User: A helical tyrosine on the target meets both heavy CDR-H1 and CDR-H3 of my antibody Fv. The target is a DUF7718 domain-containing protein from Candidatus Hakubella thermalkaliphila, possibly just one domain of it. What surrounds that tyrosine?

Target sequence: MPTQEKWTNRLTHQDRIEVRITKRGKEVLHFSVQYLAEMAGDWKPIMRYDTAHGGPHMDISRPDGTAERRWLKISDPGVALNYAISDIQERWESYRAEYERGRRLK

Starting Fv: VH: EVQLQESGPGLAKPSQTLSLTCSVTGSSSFFDSWNWIRKFPGNKLEYMGYIRGQGYPYYNPSLKSQISITRDTSKNHYYLQLNSVTTEDTATYYCARASPVKPGLDVWGTGTTVTVSS VL: DIVLTQSPASLPVSLGQRATISCRASKSVEKYSTLYLHWYQQKPGQPPKPLIYLASKLQSGVPARFSGSGSGTDFTLNIHPVEEEDAATYYCQHSGSGPYTFGGGTKLEIK

The two are predicted to dock like this:
């Protein structure tokens, strides 16, 4: 039977990573890793990696409600999960700054 | 097969800005990282930073006031700029790739030596 | 910064024997159950050659006489049996938290 795990990593008072993993034993079947930032009292989804829609992909949100999707083209969900967590931990400040830049430019 | 080749001035004077190019041939992925490493006289290696397809560079904090890493996706080139160099920046400079599947630095360029001297 | 301390700095070894190189990290290089510690071989006049990634996985084309192991903060590169072409300097490197760093190197010499 597949099991689900979820946890949150608080990067700052206003920044967090939410992780959800579906596993069978040690095998990762599906995941969602999301970076959220608090802005003006609301938590905004800035970007997400997940395995929905046929495989691992990255969605970067824009303030106008659109998103850019890029496919990782990695067949092993466990490898994609490790990449996703590492990328957000290393680059979250840049993802936040770009989103905020989009708000200021309209 | 991916190949990398660095190019640079060979010689620079103190206080100048050092500009290096990493030319990449072969296929690349949006999620690959393009890294800069330098080797000092005395064989110490220093990791300098990377850039990925998103265009957001990562810098070693010790270099943050001097360093810029950029890219030109149309030429498949990656650039390192180091401001206000001193003789302590004399080193062999390498570019190297890491991929999501193999996160270590799995392909290296041949390196380019830069001497900073008056 | 995570400091990687390699030992020994110089390692003389006879052909056919075992060489063991240690890399100790000042903090864990683990991210979500994966060890982000890598090994490289460098000969004079050449760029570093990748040997091992993620602590224990062999890079393409690397002979099976190379192996890596470790946990958390303590890592080992083993070469057995040592062959003439293995004379080189070996470096560990982490891509864990904070800025990536390299170890100071271990020079393997054939007696």
């Amino acid at each position: 039977m597949p099991t689900q795990e979820k946890w949150t990593n608080r990067l700052t008072h206003q920044d967090r990573i939410e992780v959800r993993i579906t596993k069978r034993g040690k095998e990762v079947l599906h995941f969602s890793v999301q970076y959220l930032a608090e802005m003006a009292g609301d938590w905004k989804p800035i970007m997400r990696y997940d395995t929905a829609h046929g495989g691992p992909h990255m969605d970067i949100s824009r303030p106008d409600g659109t998103a850019e999707r890029r496919w990782l083209k990695i067949s092993d969900p466990g490898v994609a999960l490790n990449y996703a967590i590492s990328d957000i931990q290393e680059r979250w400040e840049s993802y936040r700054a770009e989103y905020e830049r989009g708000r200021r430019l309209k | 097969e991916v190949q990398l080749q660095e190019s640079g001035p060979g010689l620079a004077k103190p206080s100048q800005t050092l500009s290096l190019t990493c030319s990449v041939t072969g296929s690349s992925s949006f999620f690959d990282s393009w890294n800069w490493i330098r080797k000092f006289p005395g064989n110490k290696l220093e990791y300098m930073g990377y850039i990925r397809g998103q265009g957001y560079p990562y810098y070693n904090p010790s270099l943050k006031s001097q360093i810029s890493i950029t890219r030109d996706t149309s030429k498949n080139h990656y650039y390192l700029q180091l401001n206000s160099v001193t003789t302590e920046d004399t080193a062999t400079y390498y570019c190297a790739r890491a991929s999501p599947v193999k996160p270590g630095l799995d392909v290296w360029g041949t390196g380019t030596t830069v001497t900073v001297s008056s | 910064d995570i400091v990687l301390t390699q030992s020994p700095a110089s390692l003389p070894v006879s052909l056919g024997q075992r060489a063991t190189i240690s890399c100790r990290a000042s903090k864990s290089v683990e991210k979500y159950s994966t060890l982000y510690l890598h090994w490289y071989q460098q000969k004079p006049g050449q760029p570093p050659k990748p040997l091992i990634y993620l602590a224990s996985k062999l890079q393409s084309g690397v002979p099976a006489r190379f192996s890596g192991s470790g946990s958390g903060t303590d890592f080992t590169l083993n070469i057995h049996p040592v062959e003439e072409e293995d004379a080189a300097t070996y470096y560990c490197q982490h891509s864990g938290s904070g800025p990536y760093t390299f170890g100071g190197g271990t020079k393997l010499e054939i007696k």

Model: That is Y83. Heavy F31 and P100 lie against it, heavy CDR-H2 follows the helix from D87 to E98, and light CDR-L1 reaches from S86 to W7. All structures and binding effects here are computed, not measured in a laboratory. Numbering is sequential along each chain; antibody residues are marked heavy or light, and the rest are the target's.

User: What does heavy Y50→L do? The tyrosine hydrogen-bonds to E90 and rests against R91.

Model: It is predicted to weaken binding greatly, so the starting Fv remains the working design. Leucine only grazes R91, and light Y100 also loses E90. A hydrophobic side chain probably sits poorly beside these charged residues.

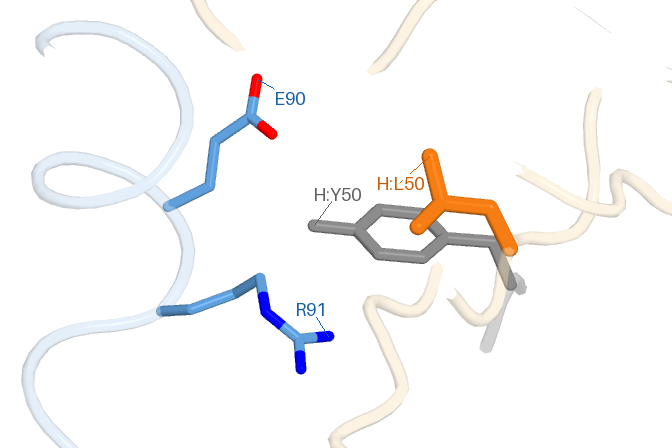
Heavy Y50→L beside E90 and R91, with the old side chain gray, the new one orange and the target's residues blue. Here and below, any dashes link polar atoms that lie close in one sampled model; a bond that most other predictions lack is treated as absent in the text.

User: And heavy F31→Y? The phenylalanine nestles among M58, R70, W71, L72 and Y83, with a backbone hydrogen bond to Y83.

Model: Predicted binding weakens sharply, and the mutation is dropped. No reliable pose emerges, though the pocket may be too snug and nonpolar for an added hydroxyl.

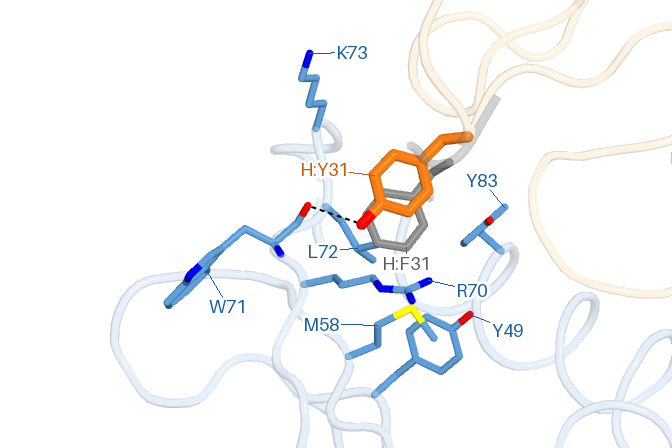
Heavy F31→Y with M58, R70, L72 and Y83.

User: Light K31 hydrogen-bonds to S86 and forms a salt bridge with E90. How does light K31→Y fare?

Model: A large weakening of binding is predicted, so lysine stays. The variant's placement is uncertain, leaving no trustworthy contacts to explain the result.

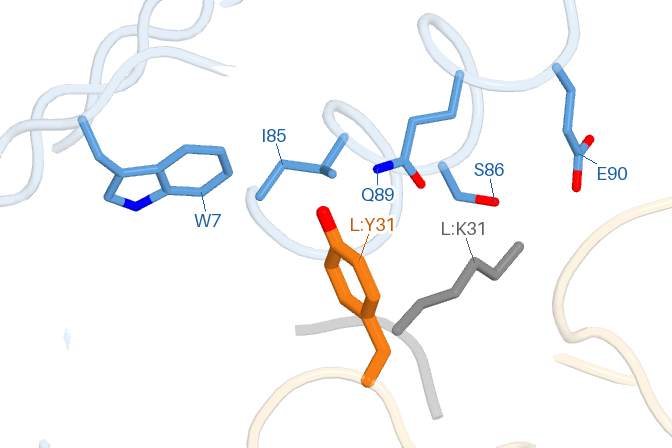
Light K31→Y laid onto the earlier pose, near I85, S86 and E90.

User: Heavy F30 leans on M58 and R70. What about heavy F30→N?

Model: This step is predicted to weaken binding severely and is set aside. The pose is unresolved, but a small polar amide plausibly cannot cover methionine and the arginine stem as a ring does.

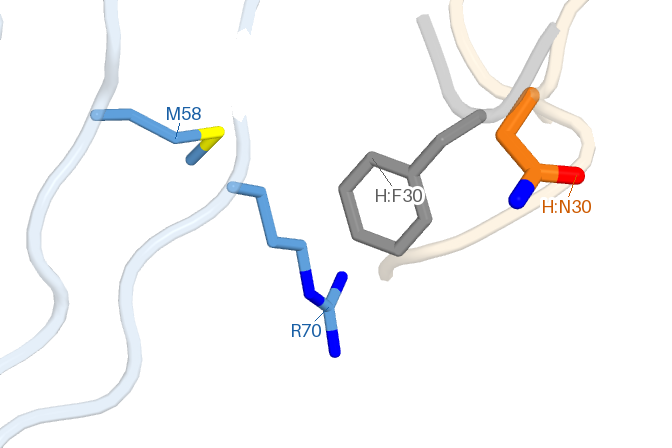
Heavy F30→N beside M58 and R70.

User: What happens with heavy P57→S in CDR-H2, where the proline backbone hydrogen-bonds to R91?

Model: Binding is predicted to weaken, and proline is retained. Serine makes no lasting contact, the pose shifts, and heavy Q54 and Y56 lose Y95. Proline restricts the backbone, so it may hold the loop in shape for its neighbors.

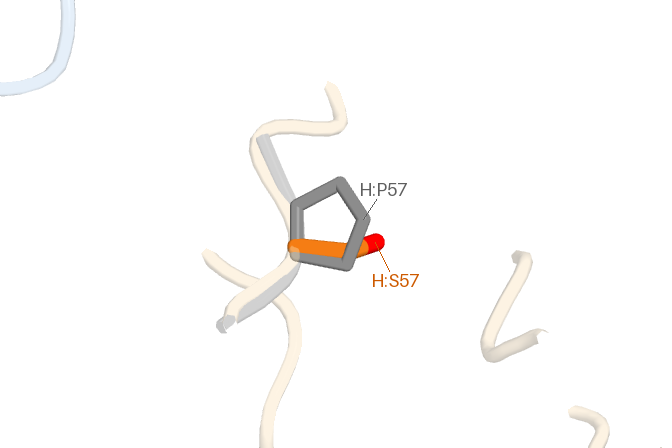
Heavy P57→S, with the old binder laid onto the new pose and no target residue close enough to draw.

User: Suppose heavy F31→D comes with light Y36→M. The phenylalanine fills the pocket by Y83, while the tyrosine just brushes N82.

Model: Together they are predicted to weaken binding, and neither is kept. In a shifted pose, aspartate forms a salt bridge with R70, touches L72 and hydrogen-bonds to the K73 backbone, but leaves M58 and Y83. Methionine finds no stable contact. The polar gains may not repay the lost packing, though the mutations cannot be judged separately.

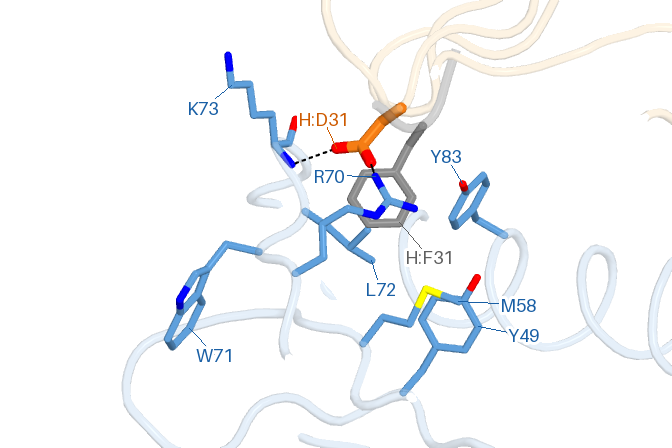
Heavy F31→D with M58, R70, L72, K73 and Y83.

User: How about heavy P57→L, at the proline whose backbone meets R91?

Model: The prediction is much weaker binding, so the working design stands. There is no dependable pose. With serine also unfavorable, the proline's rigidity seems the likely asset.

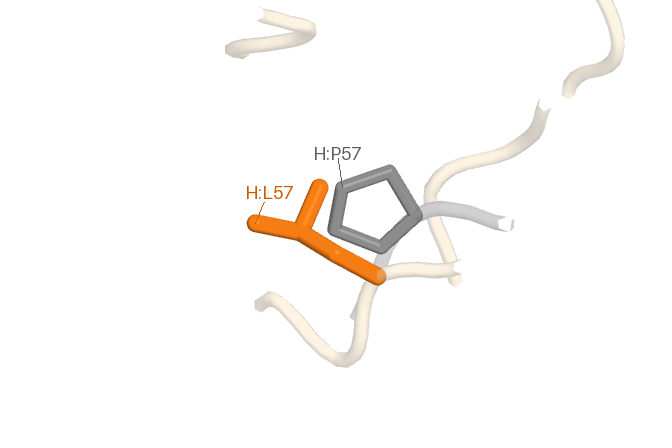
Heavy P57→L, with no target residue close enough to draw.

User: Take heavy F31→I with heavy Q54→R. The first sits in the Y83 pocket, and the second touches and hydrogen-bonds to Y95.

Model: This pair is predicted to weaken binding greatly and is discarded. The complex cannot be placed with confidence. Branched isoleucine may fit a flat ring's space badly, but the arginine could also be responsible.

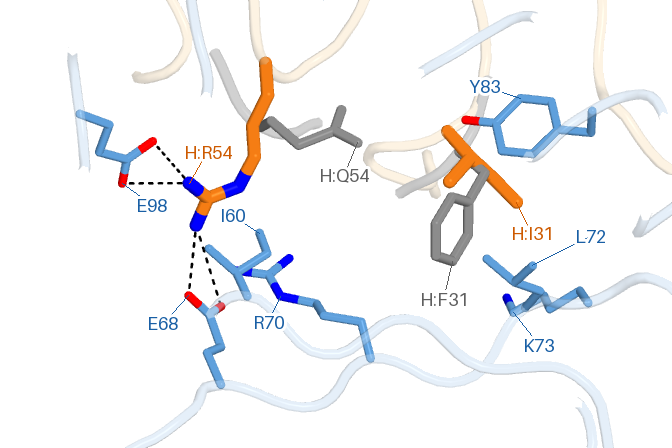
Heavy F31→I and heavy Q54→R with R70, L72, Y83 and E98.

User: What does heavy F30→L do at the contact with M58 and R70?

Model: Again a steep weakening of binding is predicted, and phenylalanine stays. No convincing pose forms. Leucine is nonpolar too, so hydrophobicity alone appears insufficient.

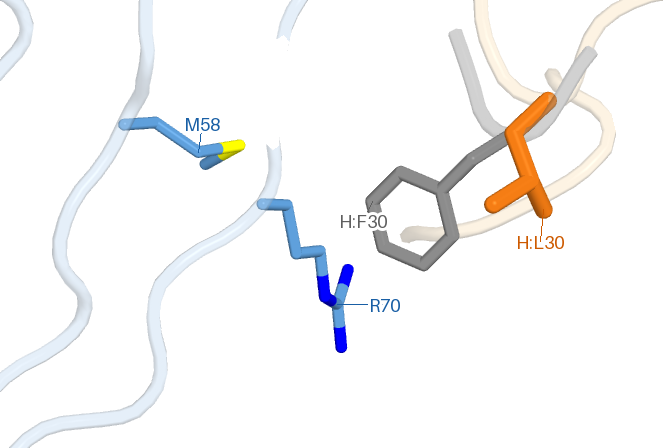
Heavy F30→L beside M58 and R70.

User: And heavy F30→I, replacing that same ring against M58 and R70?

Model: It is predicted to weaken binding substantially and is not adopted. Isoleucine keeps R70 but misses M58, and the pose moves, pulling heavy Q54 and Y56 off Y95. All the replacements here suggest that the ring's breadth matters.

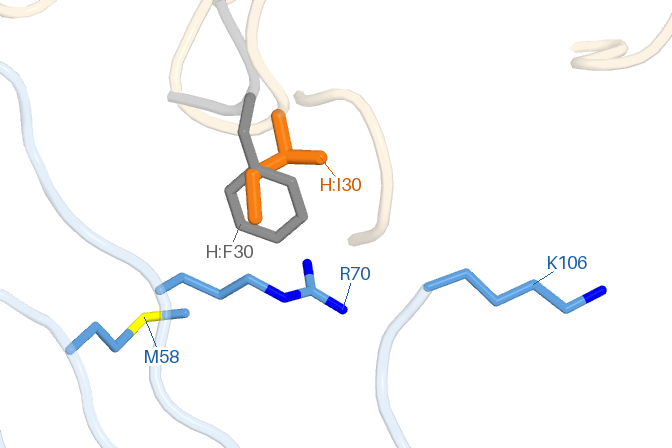
Heavy F30→I with M58, R70 and K106.

User: In CDR-H3, heavy V101 only skims V79. What comes of heavy V101→D?

Model: It is predicted to strengthen binding and joins the working design. Aspartate lies against I74 and hydrogen-bonds to the S75 backbone, probably giving this exposed loop a polar partner that valine cannot be. The light chain also resettles: light Y32 gains E5 and a hydrogen bond to W7, while light K31 loses its bond to S86.

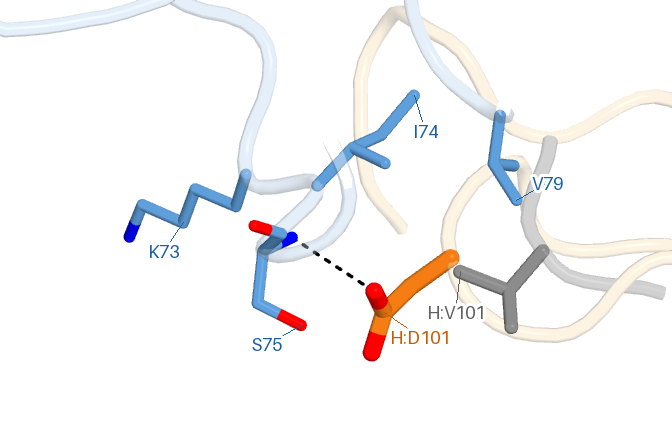
Heavy V101→D with K73, I74, S75 and V79.

User: Light G96 in CDR-L3 has no regular target contact. What about light G96→L?

Model: Weaker binding is predicted, so this step is not carried forward. Leucine hardly reaches N82 and S86, and light Y32 loses E5 and its bond to W7. In this setting, the bulk may disturb CDR-L1 for little return.

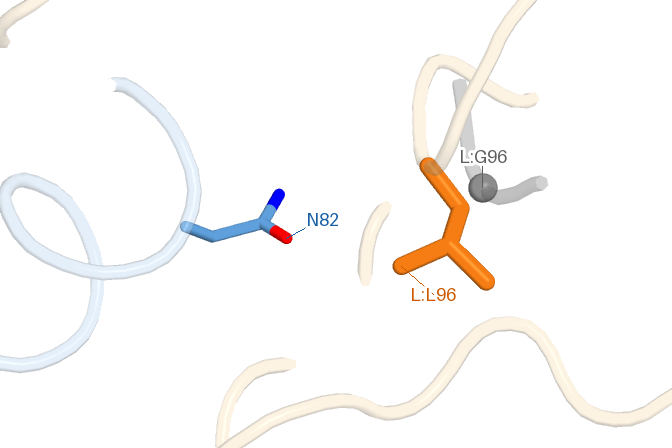
Light G96→L beside N82.

User: Consider heavy Y50→W with heavy R52→F. The tyrosine bonds to E90 and touches R91; the arginine pairs with D87 and lies against Y83 and the like-charged R91.

Model: The combination is predicted to weaken binding greatly and is left behind. Tryptophan scarcely meets R91, phenylalanine rests on it, and their positions' links to E90 and D87 vanish. Bulky, largely nonpolar rings likely suit this charged patch poorly.

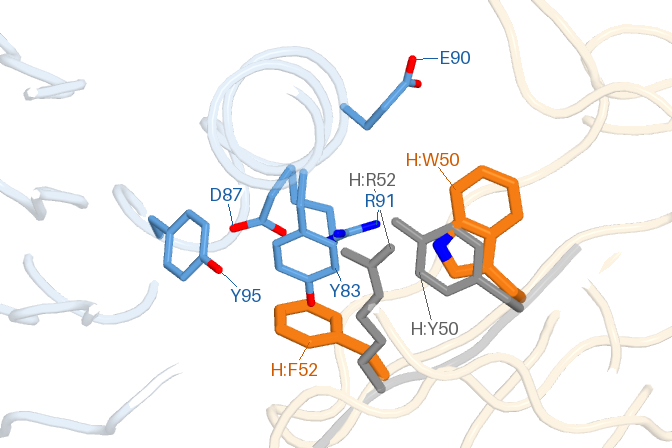
Heavy Y50→W and heavy R52→F with Y83, D87, E90 and R91.

User: Heavy S29 in CDR-H1 makes no consistent contact. How does heavy S29→D fare?

Model: Binding is predicted to strengthen, and the working design takes it alongside heavy D101. Aspartate only just reaches K73. Attraction to that lysine is a plausible reason, though so faint a contact explains little.

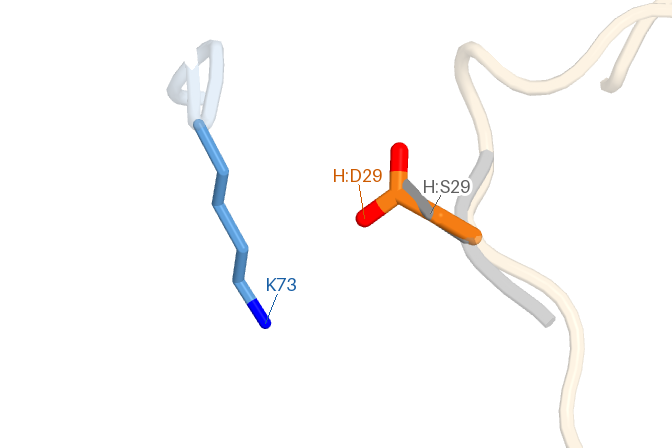
Heavy S29→D beside K73.

User: What about heavy Y56→E with light Y36→S? Heavy Y56 now spans R91, S94 and Y95, and light Y36 touches and hydrogen-bonds to N82.

Model: A major weakening of binding is predicted, and both tyrosines stay. Glutamate keeps S94, bonds to R91 through its backbone and forms a salt bridge with the target's R101, but loses Y95. Serine barely reaches N82. Lost ring surface probably outweighs the new charge pair, though either mutation could dominate.

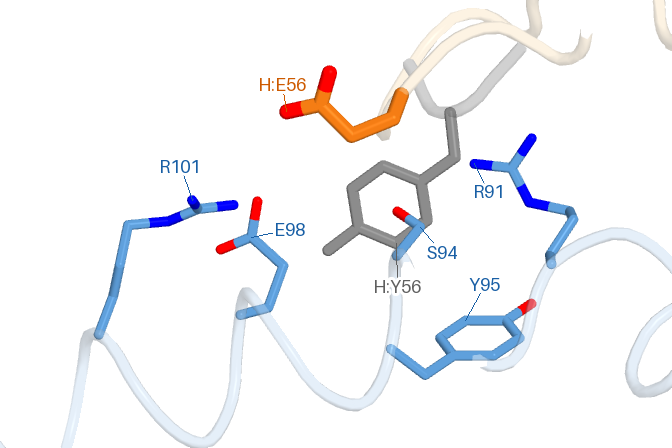
Heavy Y56→E with R91, S94, Y95, E98 and R101.

User: And light K31→F with light G96→L? The lysine now touches N82 and bonds to it through the backbone, while the glycine has no steady partner.

Model: The pair is predicted to strengthen binding, and both enter the working design. Phenylalanine settles against L81, N82 and I85, and the leucine backbone hydrogen-bonds to N82. New salt bridges join light E30 to K26 and heavy K64 to E93.

Covering nonpolar L81 and I85 probably helps, but phenylalanine is never tested alone. Leucine by itself, and tyrosine in place of the lysine, are unfavorable in earlier designs, so the hydroxyl or the surrounding residues may make the difference.

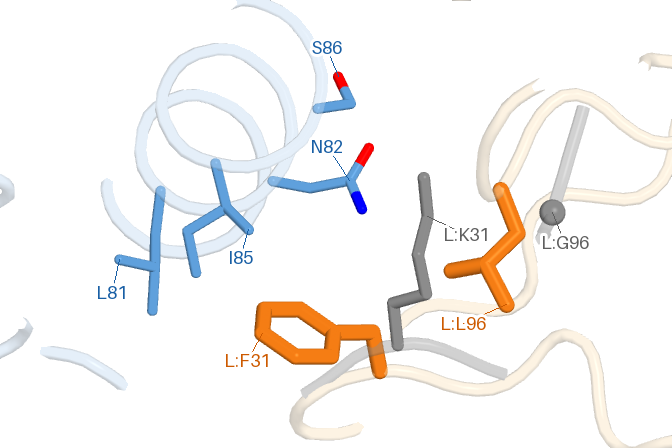
Light K31→F and light G96→L with L81, N82, I85 and S86.

User: What does heavy Y50→W do alone? The tyrosine still bonds to E90 and rests on R91.

Model: It is predicted to weaken binding heavily, so the working design is unchanged. Tryptophan touches R91 without bonding to E90, and heavy R52 and Q54 lose contacts with R91. The larger ring may crowd its neighbors.

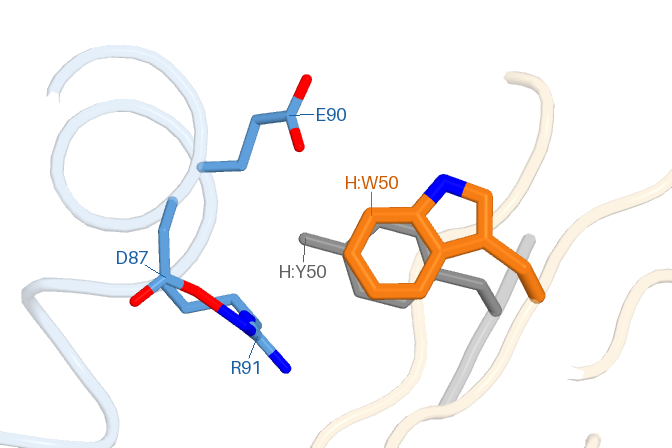
Heavy Y50→W with D87, E90 and R91.

User: How about heavy Y50→S with heavy R52→G? The tyrosine meets E90 and R91, and the arginine meets Y83, D87 and R91.

Model: Predicted binding is essentially unchanged, and the working design stays. Serine hydrogen-bonds to R91, while glycine barely approaches it. Removing a positive charge beside R91 may offset the lost bonds to D87 and E90, so neither bond looks indispensable.

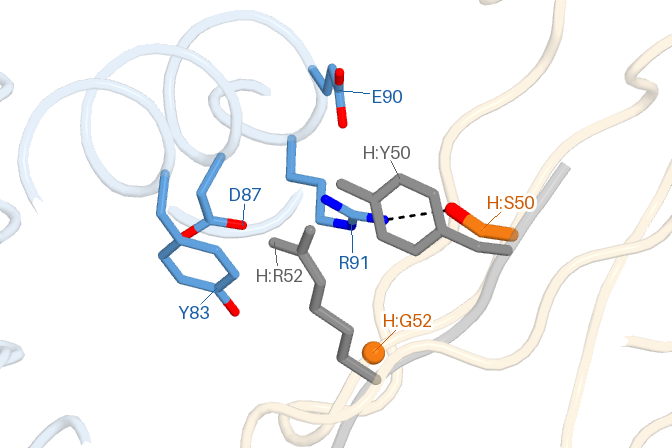
Heavy Y50→S and heavy R52→G with Y83, D87, E90 and R91.

User: Which design is best overall, and what does this target want?

Model: The best carries heavy S29→D, heavy V101→D, light K31→F and light G96→L. It is predicted to bind much more strongly than the start, with a confidently modelled interface.

Final Fv: VH: EVQLQESGPGLAKPSQTLSLTCSVTGSSDFFDSWNWIRKFPGNKLEYMGYIRGQGYPYYNPSLKSQISITRDTSKNHYYLQLNSVTTEDTATYYCARASPDKPGLDVWGTGTTVTVSS VL: DIVLTQSPASLPVSLGQRATISCRASKSVEFYSTLYLHWYQQKPGQPPKPLIYLASKLQSGVPARFSGSGSGTDFTLNIHPVEEEDAATYYCQHSLSGPYTFGGGTKLEIK

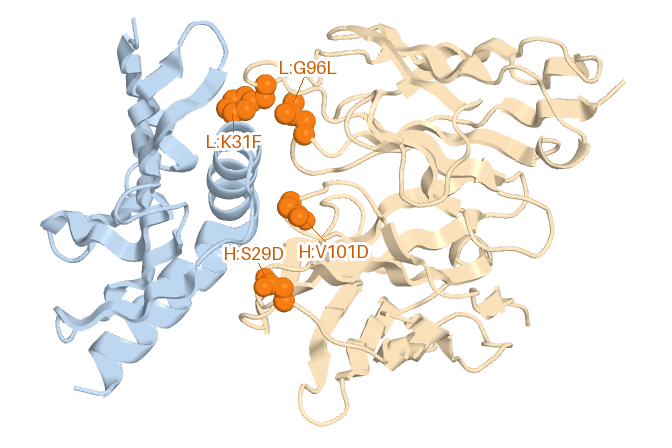
The whole final complex, with the target pale blue, the binder pale orange and the side chains that differ from the start as orange spheres.

The predictions favor phenylalanine at heavy F30 and F31, covering R70 and the pocket of M58, L72 and Y83. They favor aspartates by the target's neighboring loop: heavy D29 forms a salt bridge with K73 in the final model, and heavy D101 lies against I74. On the light chain, they favor F31 over L81 and I85 together with L96 at N82.

Along the helix, the models prefer proline at heavy P57, probably for loop shape, and retain heavy Y56 against S94 and Y95. Heavy Y50 and R52 suit the charged D87, E90 and R91, although serine with glycine does about as well.

The predictions argue against leucine or tryptophan at heavy Y50, against replacing heavy P57 or either heavy-chain phenylalanine, and against assuming that a new salt bridge repays the loss of a well-seated ring.